The target was a PIN domain-containing protein from the Rhizobium/Agrobacterium group.

Target sequence: MSHLPFLDTNIFIYAFLDDERSSKAQEIVSKPYVTSVQAFNEFASVVRRKWPQKWGEIRRSLDGLRRMAVTVVELDVQLNASAVDLVDKYNFAFYDALMVAAALEAESTVFLSEDMHDGLTVDGRMKIVNPFTARLHA

Starting minibinder sequence: MEFENKYKLNSKEHKKLVKKIKKQVEKYYEENKDSMSEEKKKKVKKAIKEIYGYALVKVFFSSMEYLSDEEHEELLDVQVKLQHAQ

Structure prediction before any mutation:
């Protein structure tokens, strides 16, 4: 429960690409995780815009990702307010703050993201970690 | 609970499903390879090899168009069970 990593959007995107990060992303997604509806919104938007995928394919991808997740944090007014506090405190981009707020609500202690402040500890409770640079290949 | 993946190593039904899914993807490949790009052939062959690792999620990421909706549902049901049992 509290040991489950929260996954940022790009983890899901790399899992579907043929990229040097894809194998690691697929390994991460194959284990228990939490995320938010916001990550799936961003996934759909980015994938639709950048690749010629049909909505049917995007729907199937999202259905699988939603069902593999242990928890998907919904977006509500309280989460929006929490994101504002995090922007003020940590100077995150707003949608990054929303994702961090969702991760804190889920009581995650690790936030996995490629593009955020790798190594930052948020509120003394959760560490942001870039999984693509944190480990050497064996 | 043991530290090993209980459903991955000890489930007779899981092993049977893994074999079934592997055969279905192999059949899809043989029936459709002449209409596949070389890049797609490489992805499908890699996915088939990785099924033995009980990493069914790799089949999900690489075989969406190769399985029927029912086969995808069966694969996801097993993967979700294995994943949440960890």
């Amino acid at each position: 429960m509290s040991h489950l990593p929260f996954l940022d959007t790009n983890i899901f995107i790399y899992a579907f690409l043929d990229d040097e990060r894809s194998s690691k992303a697929q390994e991460i997604v194959s284990k228990p995780y939490v995320t938010s509806v916001q990550a799936f919104n961003e996934f759909a938007s980015v994938v639709r815009r950048k690749w010629p995928q049909k909505w049917g394919e995007i729907r199937r991808s999202l259905d699988g990702l939603r069902r593999m997740a242990v928890t998907v944090v919904e977006l509500d007014v309280q989460l929006n307010a929490s994101a504002v506090d995090l922007v003020d405190k940590y100077n995150f981009a707003f949608y990054d703050a929303l994702m961090v707020a969702a991760a804190l609500e889920a009581e995650s202690t690790v936030f996995l993201s490629e593009d955020m402040h790798d190594g930052l500890t948020v509120d003394g409770r959760m560490k942001i970690v870039n999984p693509f640079t944190a480990r050497l290949h064996a | 609970m043991e530290f090993e993946n209980k459903y991955k190593l000890n489930s007779k039904e899981h092993k049977k499903l893994v074999k079934k899914i592997k055969k279905q993807v192999e059949k899809y490949y043989e029936e459709n390879k002449d209409s596949m790009s070389e890049e797609k052939k490489k992805k499908v062959k890699k996915a088939i090899k990785e099924i033995y690792g009980y990493a069914l999620v790799k089949v999900f990421f690489s075989s969406m168009e190769y399985l029927s909706d029912e086969e995808h549902e069966e694969l996801l049901d097993v993967q979700v069970k294995l994943q949440h049992a960890q």

All structures and mutation effects were computational predictions, not measurements.

Step 1 made E39H in the binder's second helix and F61D in its third. The starting design could not be placed reliably on the target, so neither Glu39 nor Phe61 had known contacts. The pair was predicted to hurt binding. The variant's placement was also uncertain, leaving the loss unexplained, and the starting sequence remained the working design.

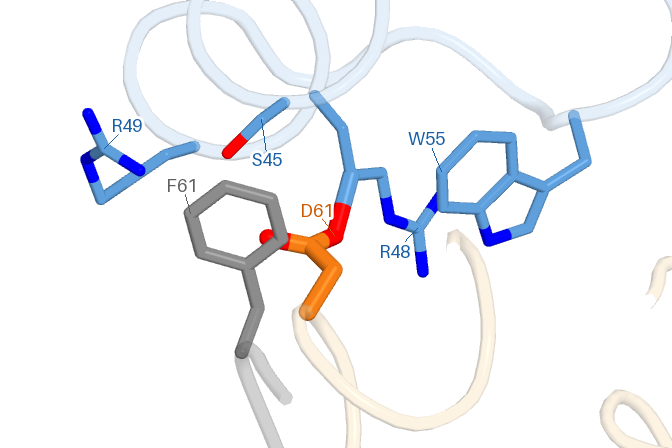
F61D near target Ser45, Arg48, Arg49 and Trp55, with the old binder laid onto the new pose, the old side chain gray, the new one orange and target residues blue. These views use one predicted model apiece and draw its polar contacts as dashes; a bond that most other predictions lack is treated as absent in the text.

Step 2 combined K58Q in helix 3 with H72D in helix 4, again at positions without assignable contacts. In the prediction, this variant bound the target worse. Both mutations made the binder's charge more negative, but no dependable complex showed whether that mattered.

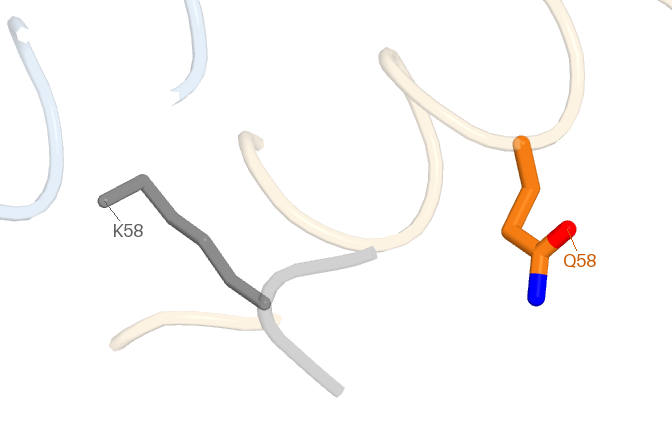
K58Q, with the old binder laid onto the new pose and no target residue close enough to draw.

Step 3 made E65Q in helix 3, swapping an acid with no known partner for its amide. Afterwards, the modelled binder held the target about as tightly as the working design did. It still lacked a settled position, and the mutation was not kept.

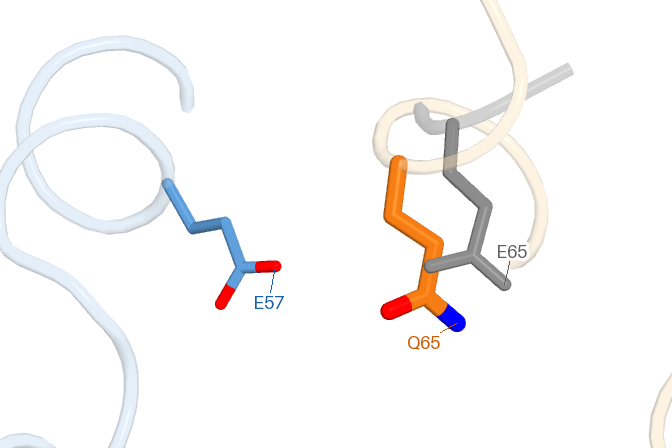
E65Q beside target Glu57.

Step 4 made M64P at the neighbouring Met64, whose contacts were equally unknown. One would expect this variant to bind about as tightly as the working design. Proline usually disturbs a helix, but there may have been little interface to disturb. Met64 stayed.

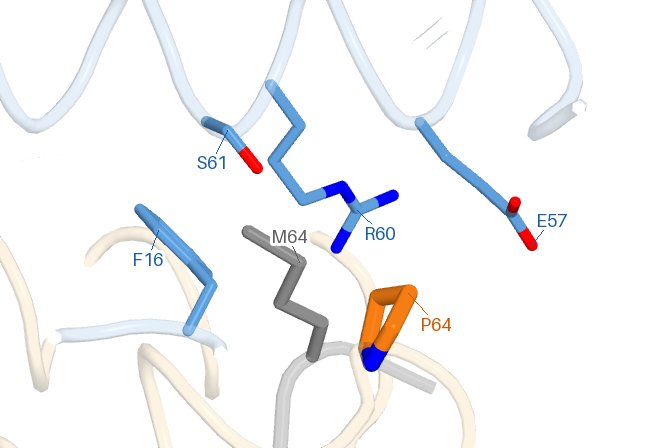
M64P with target Phe16, Glu57, Arg60 and Ser61.

Step 5 made Q83R in helix 4, putting a positive charge where Gln83 had no defined partners. The change hurt predicted binding. No trustworthy arrangement emerged to explain why.

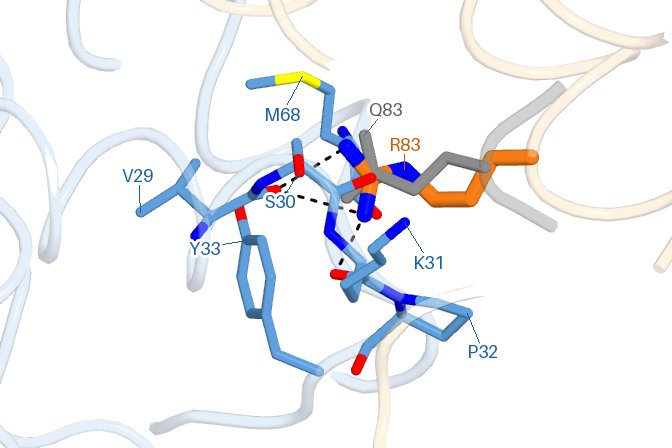
Q83R with target Val29 through Tyr33 and Met68.

Step 6 paired E73L with Q83V, replacing two polar helix 4 residues of uncertain placement with hydrophobic ones. This variant was computed to bind worse. Its contacts remained unresolved, and the working design was still the starting sequence.

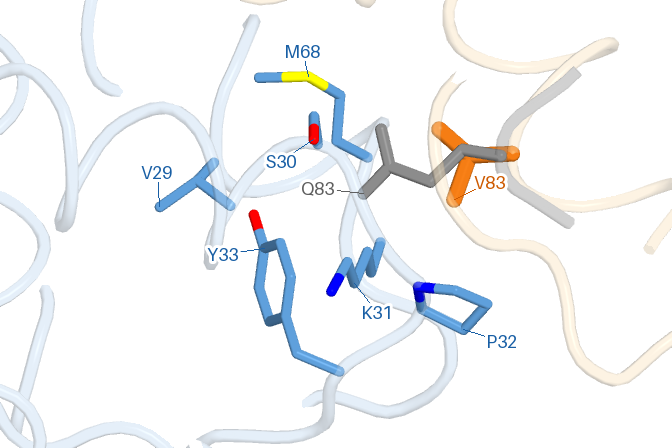
Q83V with target Val29 through Tyr33 and Met68.

Step 7 made V57I in helix 3 and H72F in helix 4, where neither Val57 nor His72 had established contacts. After these mutations, the binder was predicted to hold the target far more tightly, and the variant became the working design. It now adopted a well-defined position, with binder Ile57 against target Ser30 and Met68, and binder Phe72 against target Arg60. Isoleucine's extra carbon may have filled space beside the methionine, while the phenyl ring offered a broad surface for the arginine to lie on. Neither mutation was tested alone, so the credit could not be divided.

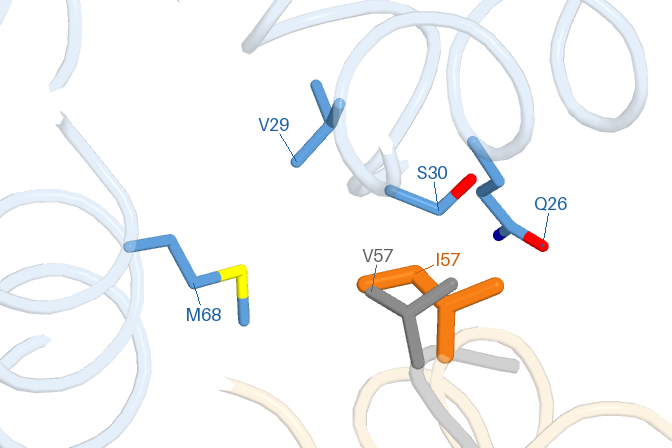
V57I with target Gln26, Val29, Ser30 and Met68.

Step 8 made F61N in helix 3, where Phe61 rested against target Ala15, Phe16, Gln26 and Val29. One would expect this variant to bind far more weakly than the working design. The binder lost its defined position, probably because a small polar amide could not replace an aromatic ring on this largely hydrophobic patch.

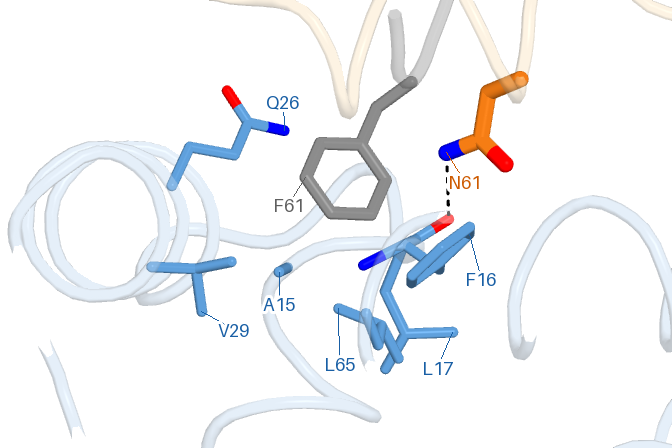
F61N with target Ala15, Phe16, Leu17, Gln26, Val29 and Leu65.

Step 9 made M64F. Binder Met64 lay against target Arg60 and Ser61, and its backbone hydrogen bonded to that arginine. The change badly hurt predicted binding, and the complex was no longer reliably modelled. A rigid ring may have been too bulky for the space that flexible methionine occupied once the binder was seated.

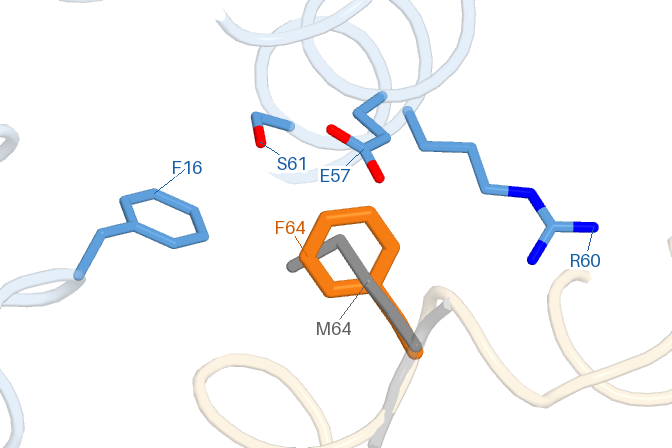
M64F with target Phe16, Glu57, Arg60 and Ser61.

Step 10 combined L76H and V80L on one face of helix 4. Leu76 touched target Asp63, Gly64 and Arg67, while Val80 touched target Arg67 and Met68. The modelled variant bound far worse and had no dependable placement. A polar ring over the glycine, or a longer side chain beside the methionine, could have spoiled the close fit between helices, but the two effects were not separated.

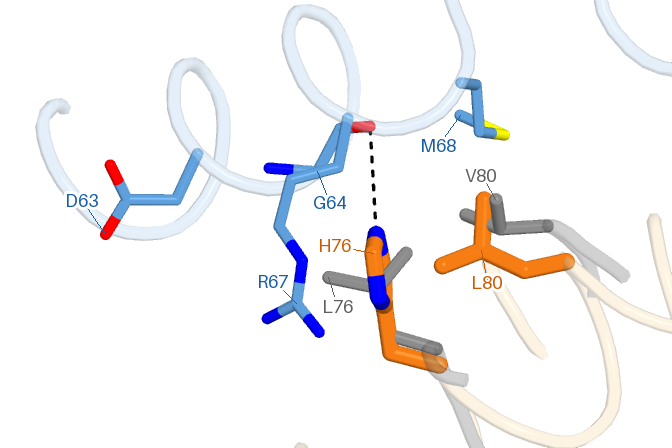
L76H and V80L with target Asp63, Gly64, Arg67 and Met68.

Step 11 made Q79K in helix 4, where Gln79 only grazed target Ser30 and Met68. Afterwards, the binder was predicted to hold on far more loosely than the working design, and its position became uncertain. Such light contacts did not explain so large a loss, although a charge may have been costly so near the hydrophobic packing.

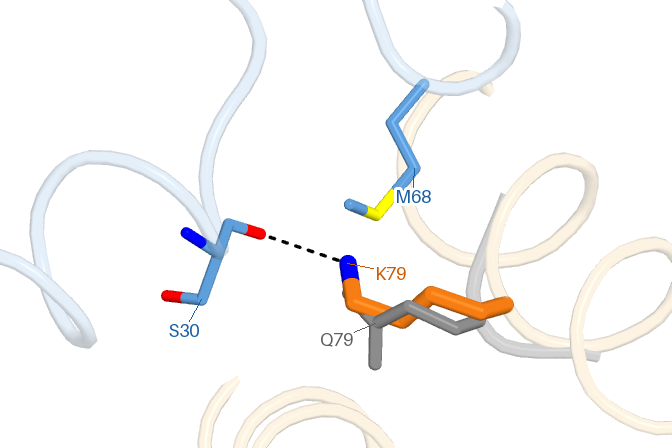
Q79K with target Ser30 and Met68.

Step 12 made K58E, reversing the charge of a helix 3 residue that brushed target Ser23 and Gln26. One would expect this variant to bind more weakly than the working design. Glu58 kept only a faint contact with target Gln26. That small difference offered no clear cause, though longer-range electrostatics may have contributed.

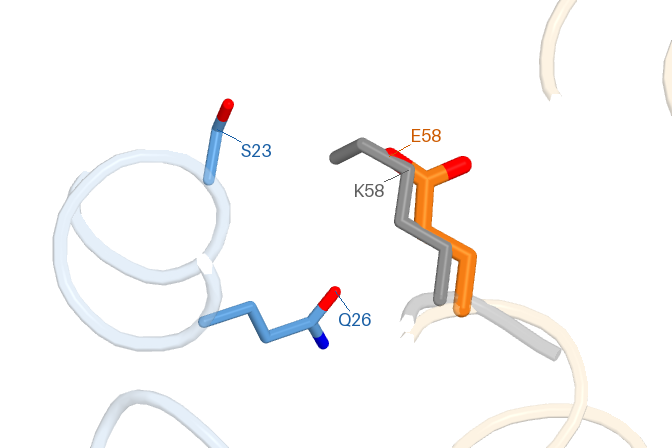
K58E with target Ser23 and Gln26.

Step 13 paired K40E with M64Q. Lys40, in helix 2, had no consistent target contact, while Met64 lay on target Arg60 and Ser61. The pair hurt computed binding and was dropped. Gln64 kept the packing and backbone bond with target Arg60 and hydrogen bonded to Ser61, and binder Phe60 reached target Leu65. However, binder Gln83 and Gln86 lost hydrogen bonds to the backbone of target Met68 and Ser30, respectively. The new contacts apparently did not repay these losses, though the charge reversal could also have been responsible.

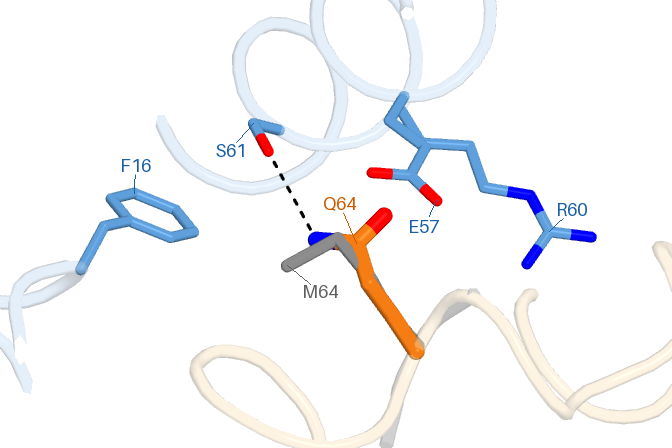
M64Q with target Phe16, Glu57, Arg60 and Ser61.

Step 14 made F61L and Q83K. Phe61 covered the patch around target Phe16, while Gln83 hydrogen bonded to the backbone of target Val29, Lys31 and Met68 and leaned on Ser30, Lys31 and Met68. The variant was predicted to bind far worse and could not be placed with confidence. Leucine offers less surface than phenylalanine, and lysine cannot both donate and accept hydrogen bonds as glutamine does, so either mutation might have caused the loss.

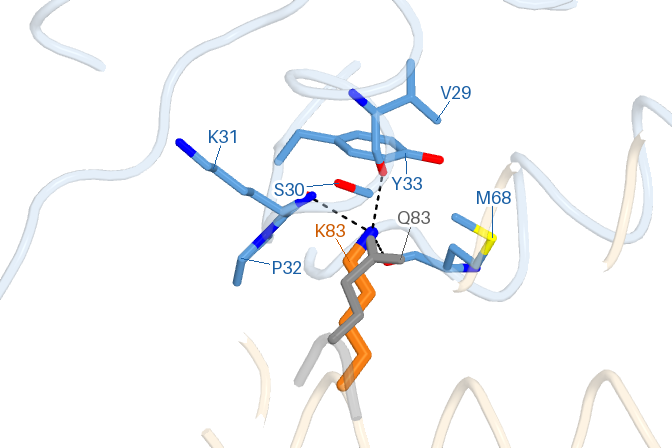
Q83K with target Val29 through Tyr33 and Met68.

Step 15 made E65Q again, now alongside Ile57 and Phe72. Binder Glu65 sat against target Glu57, their negative charges close together. After the mutation, the modelled binder held the target far more tightly, and this variant became the working design. Gln65 hydrogen bonded to target Ser61 and the backbone of Glu57, and nestled against Glu57 and Arg60. Elsewhere, binder Phe61 gained contact with target Leu65, and binder Glu73 no longer sat near the like-charged target Asp63, while binder Phe60 and Leu76 lost contact with target Gly64 and Asp63, respectively. The amide probably replaced repulsion with hydrogen bonding at nearly the same size. Its neutral result in step 3 suggested that this benefit required an already seated binder.

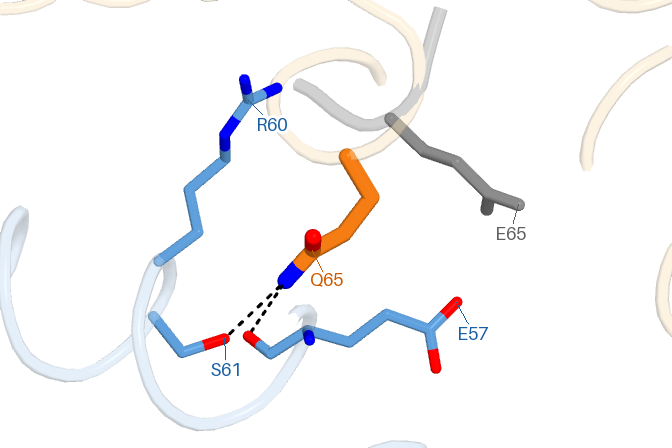
E65Q with target Glu57, Arg60 and Ser61.

Step 16 made H84R in helix 4, where His84 hydrogen bonded to the backbone of target Met68. One would expect this variant to bind about as tightly as the working design, and it was not kept. Arg84 bonded to the backbone of target Arg67, Met68 and Ala69 and touched Val70. Binder Gln83 gained packing against target Lys31 and Pro32, but binder Leu76 lost target Met68. That loss, or the cost of ordering a long side chain, may have cancelled the added bonds.

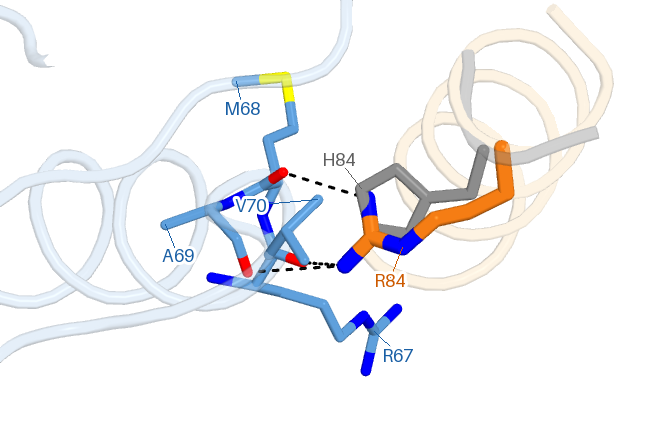
H84R with target Arg67, Met68, Ala69 and Val70.

The best design overall came from step 15 and carried V57I, E65Q and H72F. It had a confidently modelled interface and was predicted to bind far better than the start.

Final sequence: MEFENKYKLNSKEHKKLVKKIKKQVEKYYEENKDSMSEEKKKKVKKAIKEIYGYALIKVFFSSMQYLSDEEFEELLDVQVKLQHAQ

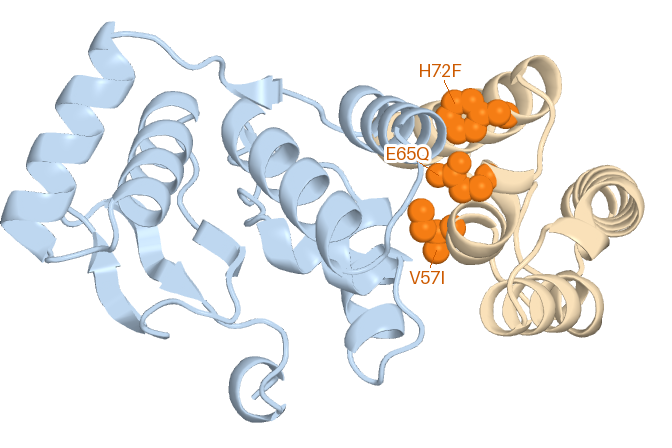
The final complex, with the target pale blue, the binder pale orange and the side chains changed by V57I, E65Q and H72F as orange spheres.

Taken together, the predictions favored a hydrophobic face across binder helices 3 and 4. It had an aromatic Phe61 on the target's Ala15, Phe16, Val29 and Leu65 patch, Ile57 and Phe60 on target Met68, and aliphatic Leu76 and Val80 along target Gly64, Arg67 and Met68. A flexible Met64 and an aromatic Phe72 both lay against target Arg60.

Around that face, the predictions favored neutral amides, with binder Gln65 bonding to target Glu57 and Ser61, and binder Gln83 to the backbone of target Val29 and Met68. The final model also paired binder Lys40 with target Glu57, binder Lys46 with target Asp18, binder Asp69 with target Arg60, and binder Glu73 and Asp77 with target Arg67, though no step isolated these salt bridges.

In a seated binder, the predictions argued against an acid at position 58 or 65, a small polar residue at 61, a bulky ring at 64 and lysine at 79. Variants that replaced Gln83, or Leu76 and Val80 together, were also disfavored, and extra hydrogen bonds alone did not ensure better predicted binding.